Nanobody variants against the toxin ToxN

The target is ToxN, the toxin of a type III toxin-antitoxin system from Pasteurellaceae.

Target sequence: MNDKLKLYRVTDHYLDFLREVKPKIPMNKDNGKNRPFVGIVLSINGMKYIAPLSSKKGKGQSDFKVKIGNEQKATVRFAYMFPLVNSALVDIDYTKEFQLDFKYTALLINEDLYINQHKDRIHEIATKTYTNTVTKRFGFENFCRDFAKLEDRSKSYIME

Starting nanobody, numbered sequentially along the chain: QVQLVESGGGLVQAGGSLRLSCAASGRTSSILAMGWFRQAPGKEREFVAVVLWDGGRTDYAHSVKGRFTISRDNAKNTVYLQMNSLKPEDTAVYYCAVLGGGPDGRSYLYWGQGTQVTVSS

Backbone model:
Amino acid sequence: MNDKLKLYRVTDHYLDFLREVKPKIPMNKDNGKNRPFVGIVLSINGMKYIAPLSSKKGKGQSDFKVKIGNEQKATVRFAYMFPLVNSALVDIDYTKEFQLDFKYTALLINEDLYINQHKDRIHEIATKTYTNTVTKRFGFENFCRDFAKLEDRSKSYIME
Amino acid sequence: QVQLVESGGGLVQAGGSLRLSCAASGRTSSILAMGWFRQAPGKEREFVAVVLWDGGRTDYAHSVKGRFTISRDNAKNTVYLQMNSLKPEDTAVYYCAVLGGGPDGRSYLYWGQGTQVTVSS
């Protein structure tokens, strides 16, 4: 049995650091039109990764469909996961989040519940996505992030 | 499509207690969460507490933690807010909110009409 998965945000400083070498790494947003990054953290190949939780309804083999009831409401997207260090993680302040956007926050916590009911499947998809990408099998390297390059970048991160 | 009726408000002395109730009716088969907000005159509506309909997880505003308790009765589609150790700054109109599914598969936030809570010093 895998440990409980937890949702996190990521610091602007770390996201900007990764974006210097990979400009498609997301940015956090506060204005209500683009939501700040949120994802689940897992260990893959001895490294800490964060996989984004997106409201888009992804259907790929590197996606985990997050359902509320019988309807997909979100997707954990392992193609877009990236490595990070503990200092880049930001705990979610749910009290503040409920004040800012009650609907989004209530959906997010319902999705977290579903995610934790499927921890083994989540780890399976993440590991398969990583392995197939780094070994260049089944075309995964064509739509996934360059995990090896991002791992090298992450190792040089210094919190300033 | 969801109607909410709050009850239990009133006038109470500081240090006292009140219990608010909110009953949901109409399209209730897809309730995801219910909660409470409050609004004092001249201020923005403020989050107070929430309970998730599946699993029963709760969260609270920092200003009410330890004093207020939210609970649910799924069979009655009703949420409660037990308010203890009330302070004058808790004076507000309390609104029930429900996050529920609409006919288009999207989630919608529905509001009650509010119940007045007045805490005298």
């Amino acid at each position: 049995m895998n440990d409980k998965l937890k949702l996190y945000r990521v610091t602007d400083h770390y996201l900007d650091f990764l974006r210097e070498v990979k400009p498609k790494i997301p940015m956090n947003k506060d204005n209500g039109k683009n939501r700040p990054f949120v994802g689940i953290v897992l260990s893959i190949n001895g490294m800490k990764y964060i996989a984004p939780l997106s409201s888009k309804k992804g259907k790929g083999q590197s996606d985990f469909k997050v359902k509320i009831g019988n309807e997909q409401k979100a997707t954990v997207r392992f193609a877009y996961m990236f490595p990070l260090v503990n200092s880049a993680l930001v705990d979610i302040d749910y009290t503040k989040e409920f004040q800012l956007d009650f609907k989004y926050t209530a959906l997010l916590i319902n999705e977290d519940l579903y995610i934790n009911q499927h921890k083994d499947r989540i780890h399976e998809i993440a590991t398969k996505t990583y392995t197939n990408t780094v070994t260049k099998r089944f075309g995964f390297e064509n739509f996934c992030r360059d995990f090896a390059k991002l791992e090298d970048r992450s190792k040089s991160y210094i919190m300033e | 499509q969801v109607q909410l009726v709050e009850s239990g408000g009133g006038l109470v002395q500081a240090g006292g207690s009140l219990r608010l109730s909110c009953a949901a009716s109409g399209r209730t088969s897809s309730i995801l969460a219910m909660g409470w907000f409050r609004q004092a005159p001249g201020k923005e509506r403020e989050f107070v507490a929430v309970v998730l309909w599946d699993g029963g997880r709760t969260d609270y505003a920092h200003s009410v933690k330890g004093r207020f308790t939210i609970s649910r009765d799924n069979a009655k589609n009703t949420v409660y807010l037990q308010m203890n150790s009330l302070k004058p700054e808790d004076t507000a109109v309390y609104y029930c909110a429900v996050l529920g599914g609409g006919p288009d598969g999207r989630s919608y936030l529905y509001w009650g009409q509010g119940t007045q809570v007045t805490v005298s010093s």

All structures and changes in binding described here are computed predictions, not measurements.

1. R57N+L109V is predicted to bind much more weakly than the starting design. In the starting complex, R57 of the binder's CDR2 lies against target I109, and L109 of CDR3 against target F102. Both replacements shorten the side chain and could pull it out of reach, but the variant cannot be placed reliably on the target, and neither can be singled out.

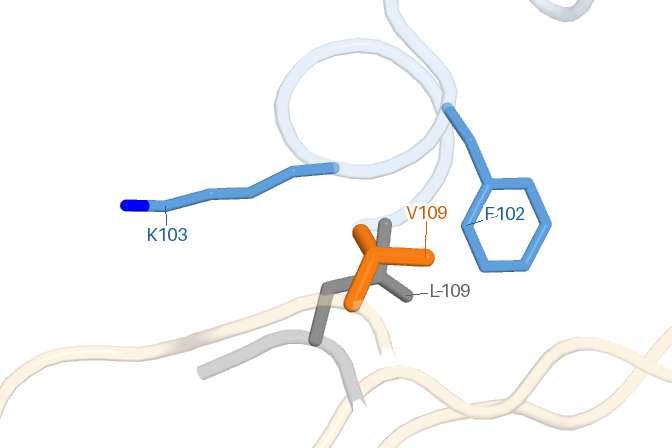
L109V beside target F102 and K103, with the old side chain in gray, the new one in orange and target residues in blue. Dashes in these pictures mark polar contacts in a single prediction; the text counts only contacts that most of the models share.

2. With G35A+R57K, predicted affinity falls. In CDR1, alanine makes a fuller contact with target F102 than the glycine did. K57 trades the arginine's contact with target I109 for a salt bridge to target D112, but also comes near the like charge of target K4, and binder L32 loses target I68. The repulsion and lost packing may outweigh the new contacts.

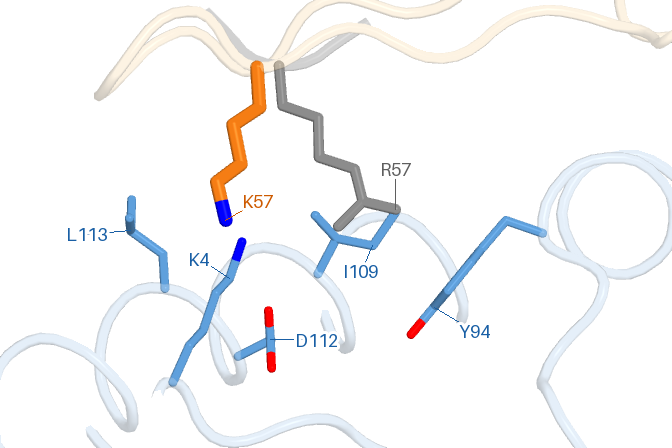
R57K with target K4, Y94, I109, D112 and L113.

3. D54G+L99W gives a large predicted loss. D54 in CDR2 rests against target L113, while L99 in CDR3 fits against target K103, A106 and L107. Glycine removes the first side chain, and tryptophan may be too bulky for the helix surface beneath the second. With no dependable model of the complex, both remain conjectures.

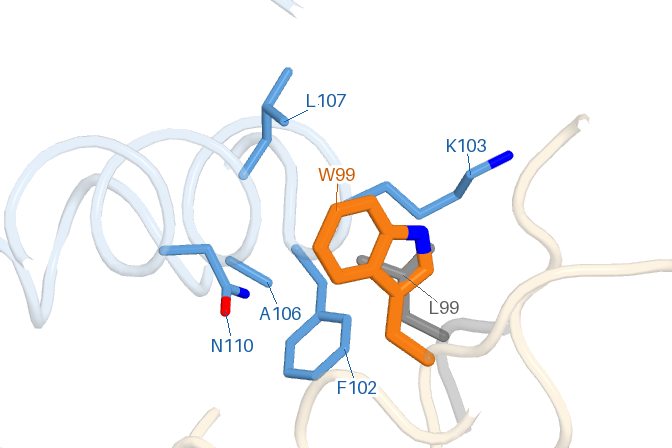
L99W among target F102, K103, A106, L107 and N110.

4. V50L+D59G is predicted to destabilize the complex severely. Both CDR2 residues originally touch target F98, and V50 also meets target F102. The variant has no well-defined binding mode, perhaps because reshaping one side chain and removing the other spoils the fit around these aromatic rings.

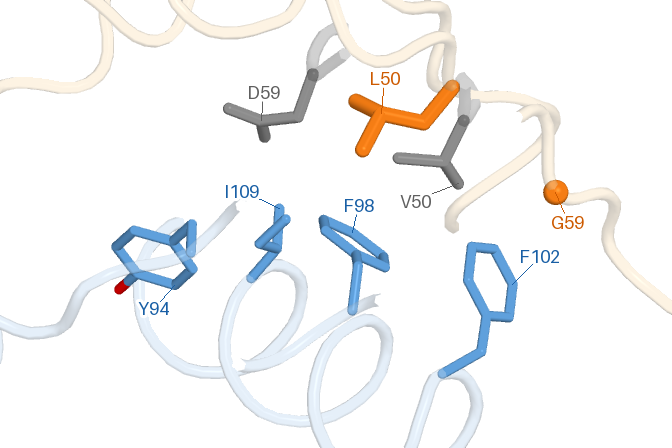
V50L and D59G with target Y94, F98, F102 and I109.

5. Predicted affinity drops sharply with V50I+L109F. Valine and leucine both contact target F102 in the starting design, and both give way to larger hydrophobic residues. Crowding around that ring is plausible, although the variant's position on the target is too uncertain to show it.

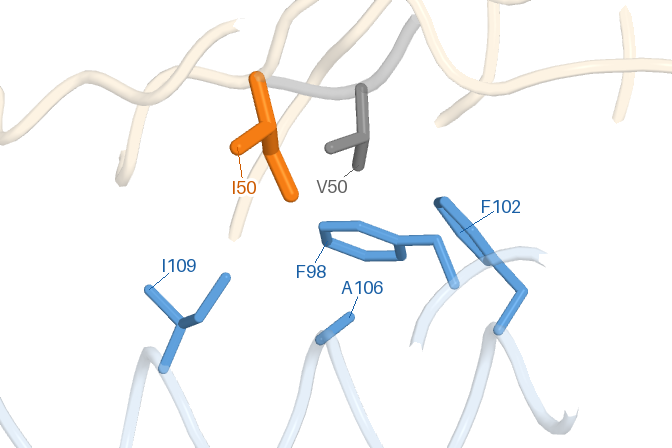
V50I with target F98, F102, A106 and I109.

6. S30G+L109D is expected to reduce affinity greatly, and yields no convincing complex. S30 in CDR1 has no persistent target contact, though glycine could loosen its loop. At binder position 109, aspartate brings a charge on a short side chain, which may be unable to cover target F102 as leucine does.

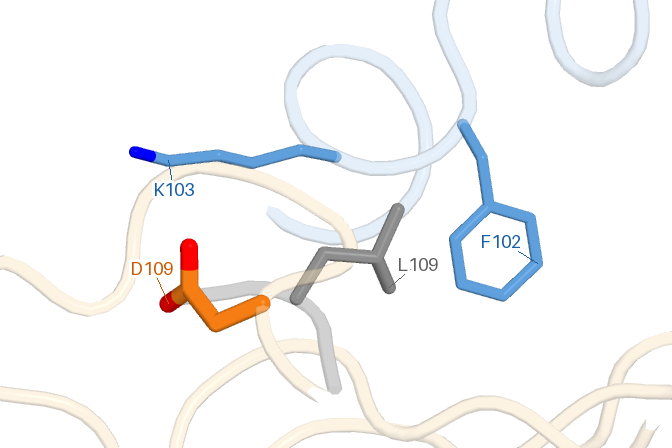
L109D, overlaid on the earlier design's pose, with target F102 and K103.

7. V50I alone is predicted to bind far more weakly, again without a reliable placement. One added methylene group is therefore enough to upset the model, which suggests that valine already fills the space against target F98 and F102. This replacement could account for the loss in variant 5, so that result says little about L109F.

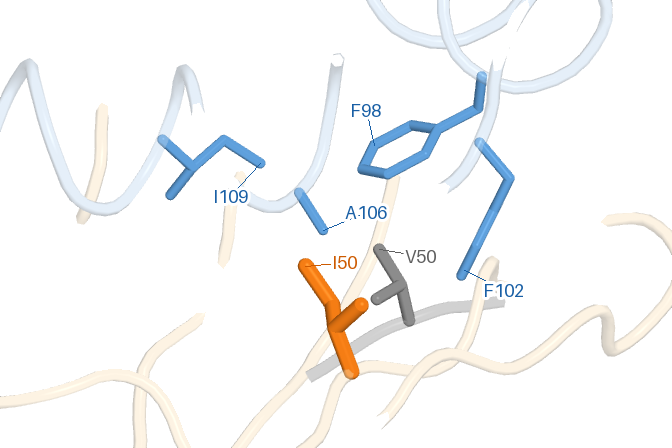
The single replacement V50I beside target F98, F102, A106 and I109.

8. G35L brings a large predicted loss. The original glycine only grazes target F102, which might look like an opportunity to add hydrophobic contact. Yet the leucine variant settles into no clear binding mode. A likely reading is that the absence of a side chain here leaves room for the target's ring.

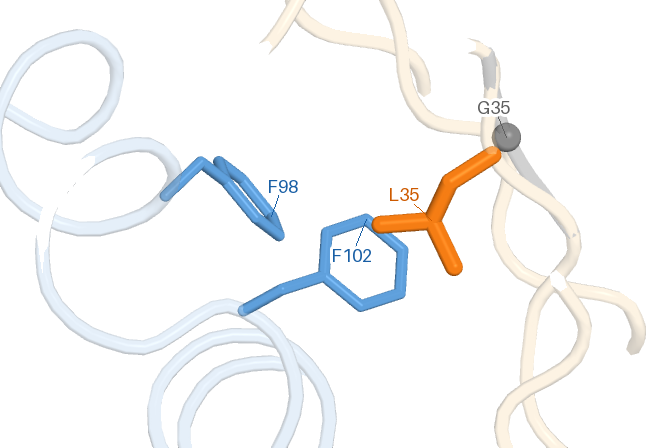
G35L, superimposed on the earlier design's pose, with target F98 and F102.

9. L32T+G35L is also predicted to destabilize the complex greatly. L32 in CDR1 normally leans on target I68, and threonine offers less hydrophobic surface. No trustworthy complex emerges, but G35L does that by itself, so the effect of L32T cannot be read here.

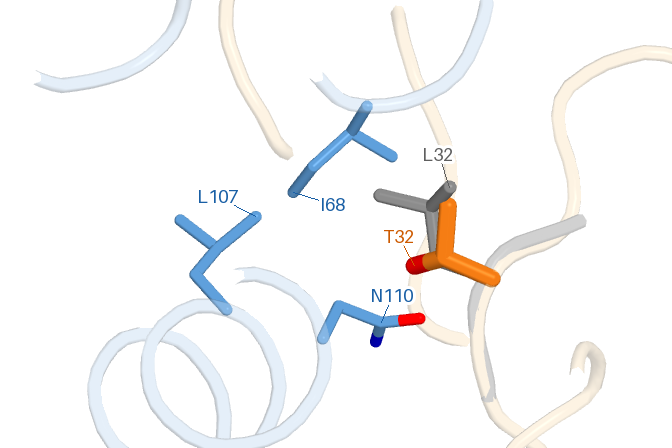
L32T, laid onto the earlier design's pose, with target I68, L107 and N110.

10. For L32T+D54E, predicted affinity falls. T32 gives up the leucine's contact with target I68 and merely brushes target N110, whereas E54 keeps the aspartate's contact with target L113. The backbone hydrogen bond from binder G105 to target K73 also disappears. Weaker anchoring at I68 and K73 is a plausible cause, though the two replacements are not separated.

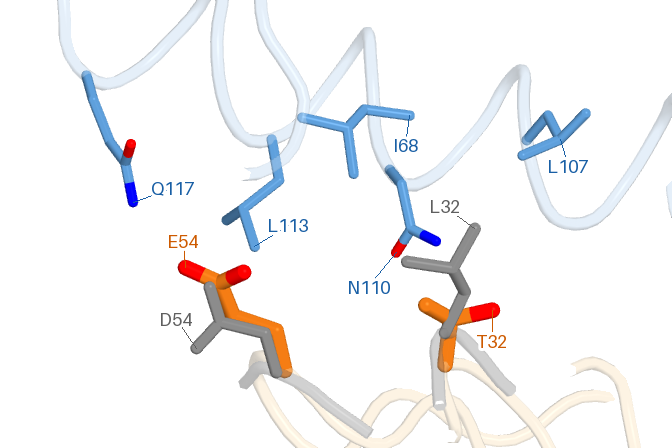
L32T and D54E with target I68, L107, N110, L113 and Q117.

11. L109E is predicted to bind more tightly, and this variant replaces the starting design as the best design so far. Glutamate still lies against target F102. Around it, binder A97 gains contact with F102 as binder F47 and V50 lose theirs, and binder L52 reaches target N110. Glutamate's extra methylene, compared with aspartate, may let it touch the ring while holding its charge clear, near target K103. The contacts alone do not establish why it outperforms leucine.

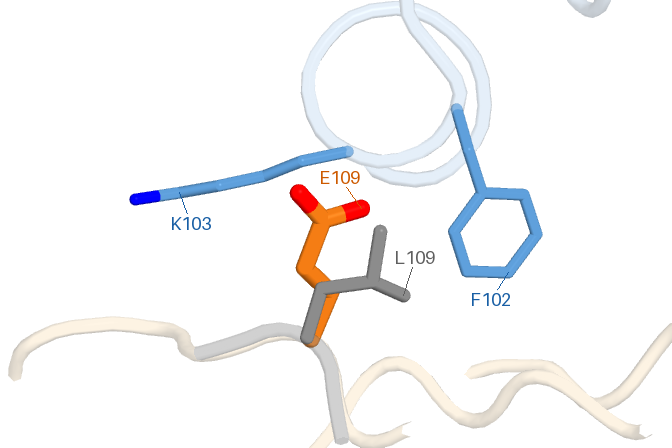
L109E beside target F102 and K103.

12. Adding L99A+S107L is expected to enhance affinity further, and both CDR3 replacements are carried forward with E109. A99 keeps target F102 and K103 but releases target A106 and L107. Binder L107 exchanges the serine's backbone hydrogen bond to K103 for side-chain packing against K103 and the target's own L107.

Elsewhere, binder L32 gains target L107, binder F37 gains target F98 and binder V50 regains F102, while binder D54 and H62 lose target L113 and T95, respectively. Trimming one side chain and enlarging another may seat the helix better, but the credit belongs to the pair.

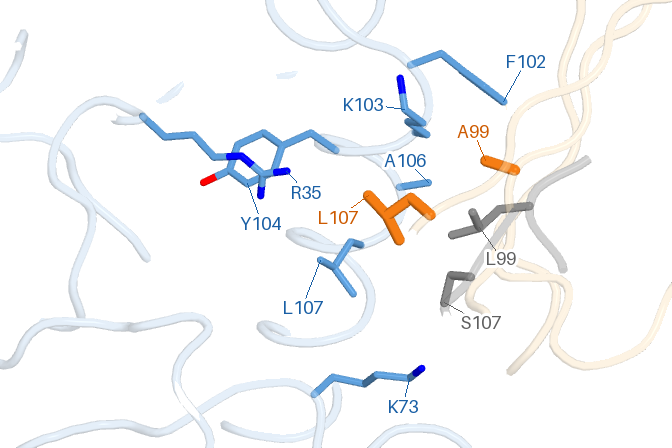
L99A and S107L with target R35, K73, F102, K103, Y104, A106 and L107.

13. M34N+L52K is predicted to bind much more weakly than variant 12, the best design so far. The nanobody adopts a different pose, in which K52 meets target F102 instead of the leucine's partner, target I109. N34 in CDR1 loses the methionine's faint contact with F102. Position 34 usually points into a nanobody's core, so asparagine could disturb the fold, while lysine may be a poor match for the hydrophobic surface around I109.

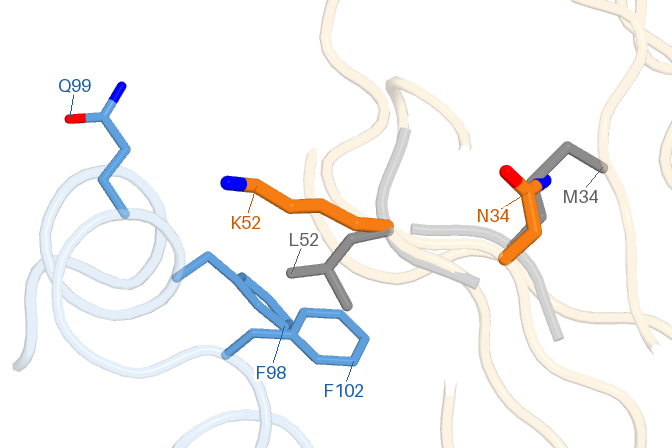
L52K and M34N with target F98, Q99 and F102, the old binder overlaid on the new pose.

14. G56S+G100Q leaves predicted affinity essentially unchanged and is not kept. Neither glycine has a lasting target contact. S56 in CDR2 just reaches target L113, Q100 in CDR3 finds no regular partner, and binder E109 slips off target F102. Both positions appear to tolerate these polar side chains without gaining much from them.

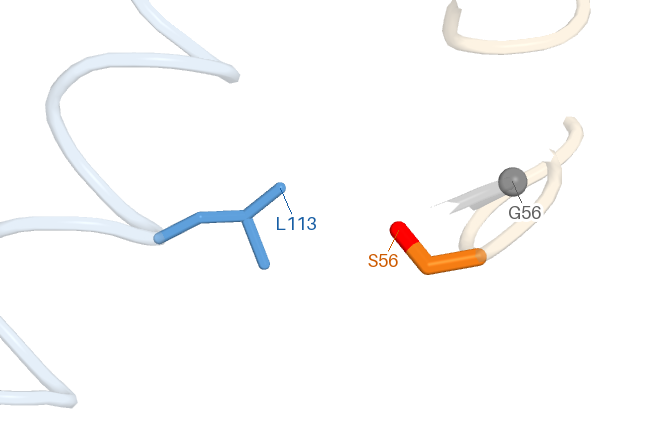
G56S next to target L113.

15. L52F+Y108R makes no appreciable difference to predicted binding, so variant 12 stands. Where leucine touched only target I109, F52 also spreads across target F98, A106 and N110. R108 in CDR3 skims target K103, as the tyrosine did. However, binder R57 loses the salt bridge to target D112 that it makes in the best design so far, which may offset the broader packing.

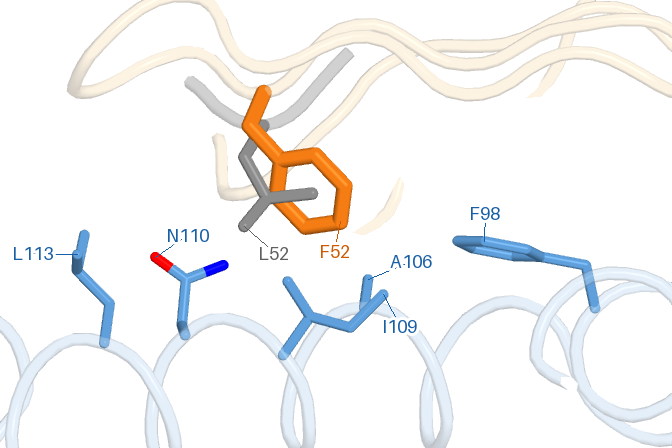
L52F with target F98, A106, I109, N110 and L113.

16. Predicted affinity falls steeply with L32W+G35Y. In the best design so far, L32 contacts target I68, A106, L107 and N110, with a backbone hydrogen bond to N110. W32 retains only the packing against I68 and N110. Y35 reaches target F98 and F102, but the pose shifts and binder V50 loses both rings. Binder W111 picks up F102, while binder F47 loses its backbone hydrogen bond to target Q99. The tyrosine seems to push the target away from V50, consistent with the loss for G35L, although the tryptophan may contribute.

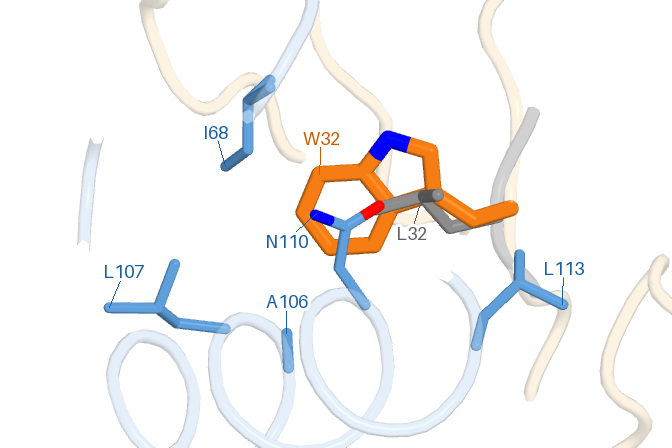
L32W with target I68, A106, L107, N110 and L113, the old binder superimposed on the new pose.

17. G56S on its own is predicted to bind about as tightly as variant 12 and is not adopted. Serine again adds a glancing contact with target L113. The neighboring binder R57 gains target Y94 but gives up its salt bridge to target D112, an apparently even exchange.

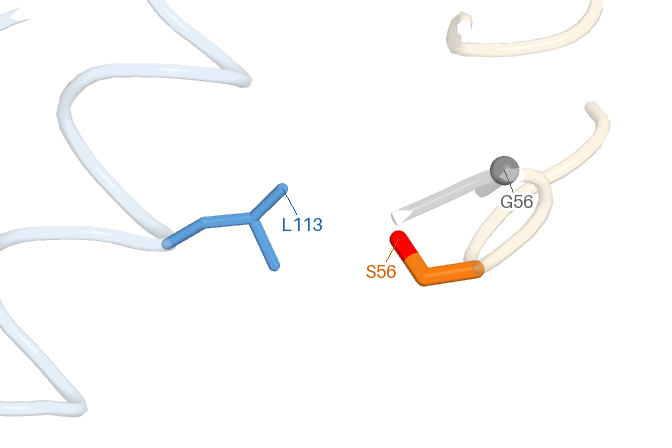
The single replacement G56S beside target L113.

18. L52S+G101I gives a predicted gain over variant 12, and both replacements are kept. S52 only lightly touches target I109 and N110, where leucine sat firmly against I109. In CDR3, I101 lies against target I68 and K73, whereas the glycine made no sustained contact. Binder D59 also recovers target F98. Isoleucine suits the nonpolar I68 and the aliphatic stem of K73, making it an attractive explanation, but neither replacement is tested alone.

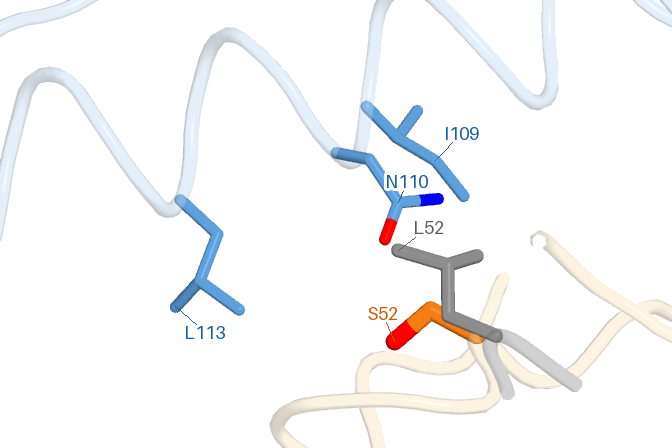
L52S with target I109, N110 and L113.

Variant 18 is the best design overall. It carries L52S+L99A+G101I+S107L+L109E, has a confidently modelled interface and is predicted to bind much more tightly than the starting nanobody.

Final sequence: QVQLVESGGGLVQAGGSLRLSCAASGRTSSILAMGWFRQAPGKEREFVAVVSWDGGRTDYAHSVKGRFTISRDNAKNTVYLQMNSLKPEDTAVYYCAVAGIGPDGRLYEYWGQGTQVTVSS

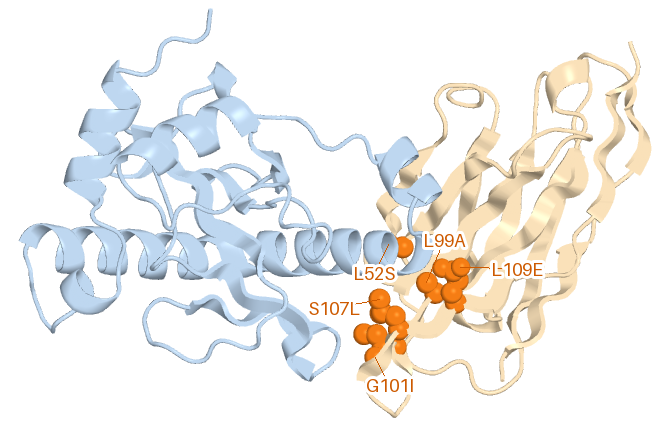
The final complex, with the target in pale blue, the binder in pale orange and side chains that differ from the start as orange spheres.

The predictions favor a binder that closely fits the target's helical surface around F98 and F102. Binder F37, F47, V50, D59, A97, A99 and E109 surround these rings, while binder R45, F47 and Y60 make backbone hydrogen bonds with target Q99 and T95. Space here appears tight, favoring glycine at binder position 35 and valine at 50. Glutamate suits binder position 109, where it touches F102 and hydrogen-bonds to the backbone of target K103 in the final model, despite lying near the like charge of target D101.

Added hydrophobic surface is favored toward the edge of this patch. Leucine at binder position 107, paired with alanine at 99, covers target K103 and L107. Isoleucine at 101, paired with serine at 52, covers target I68 and K73, beside the backbone hydrogen bond from binder G105. The models also favor keeping binder L32 against target A106, L107 and N110, and binder R57 against target I109 and D112.

The clearest things to avoid are larger side chains at binder positions 35 and 50, where single replacements cause large predicted losses. Tryptophan at 32 or 99, threonine at 32, asparagine at 34, lysine at 52 and aspartate at 109 are also suspect, though each appears only alongside another replacement. Extra contacts around this helix seem to help only when the neighboring side chains can keep their fit.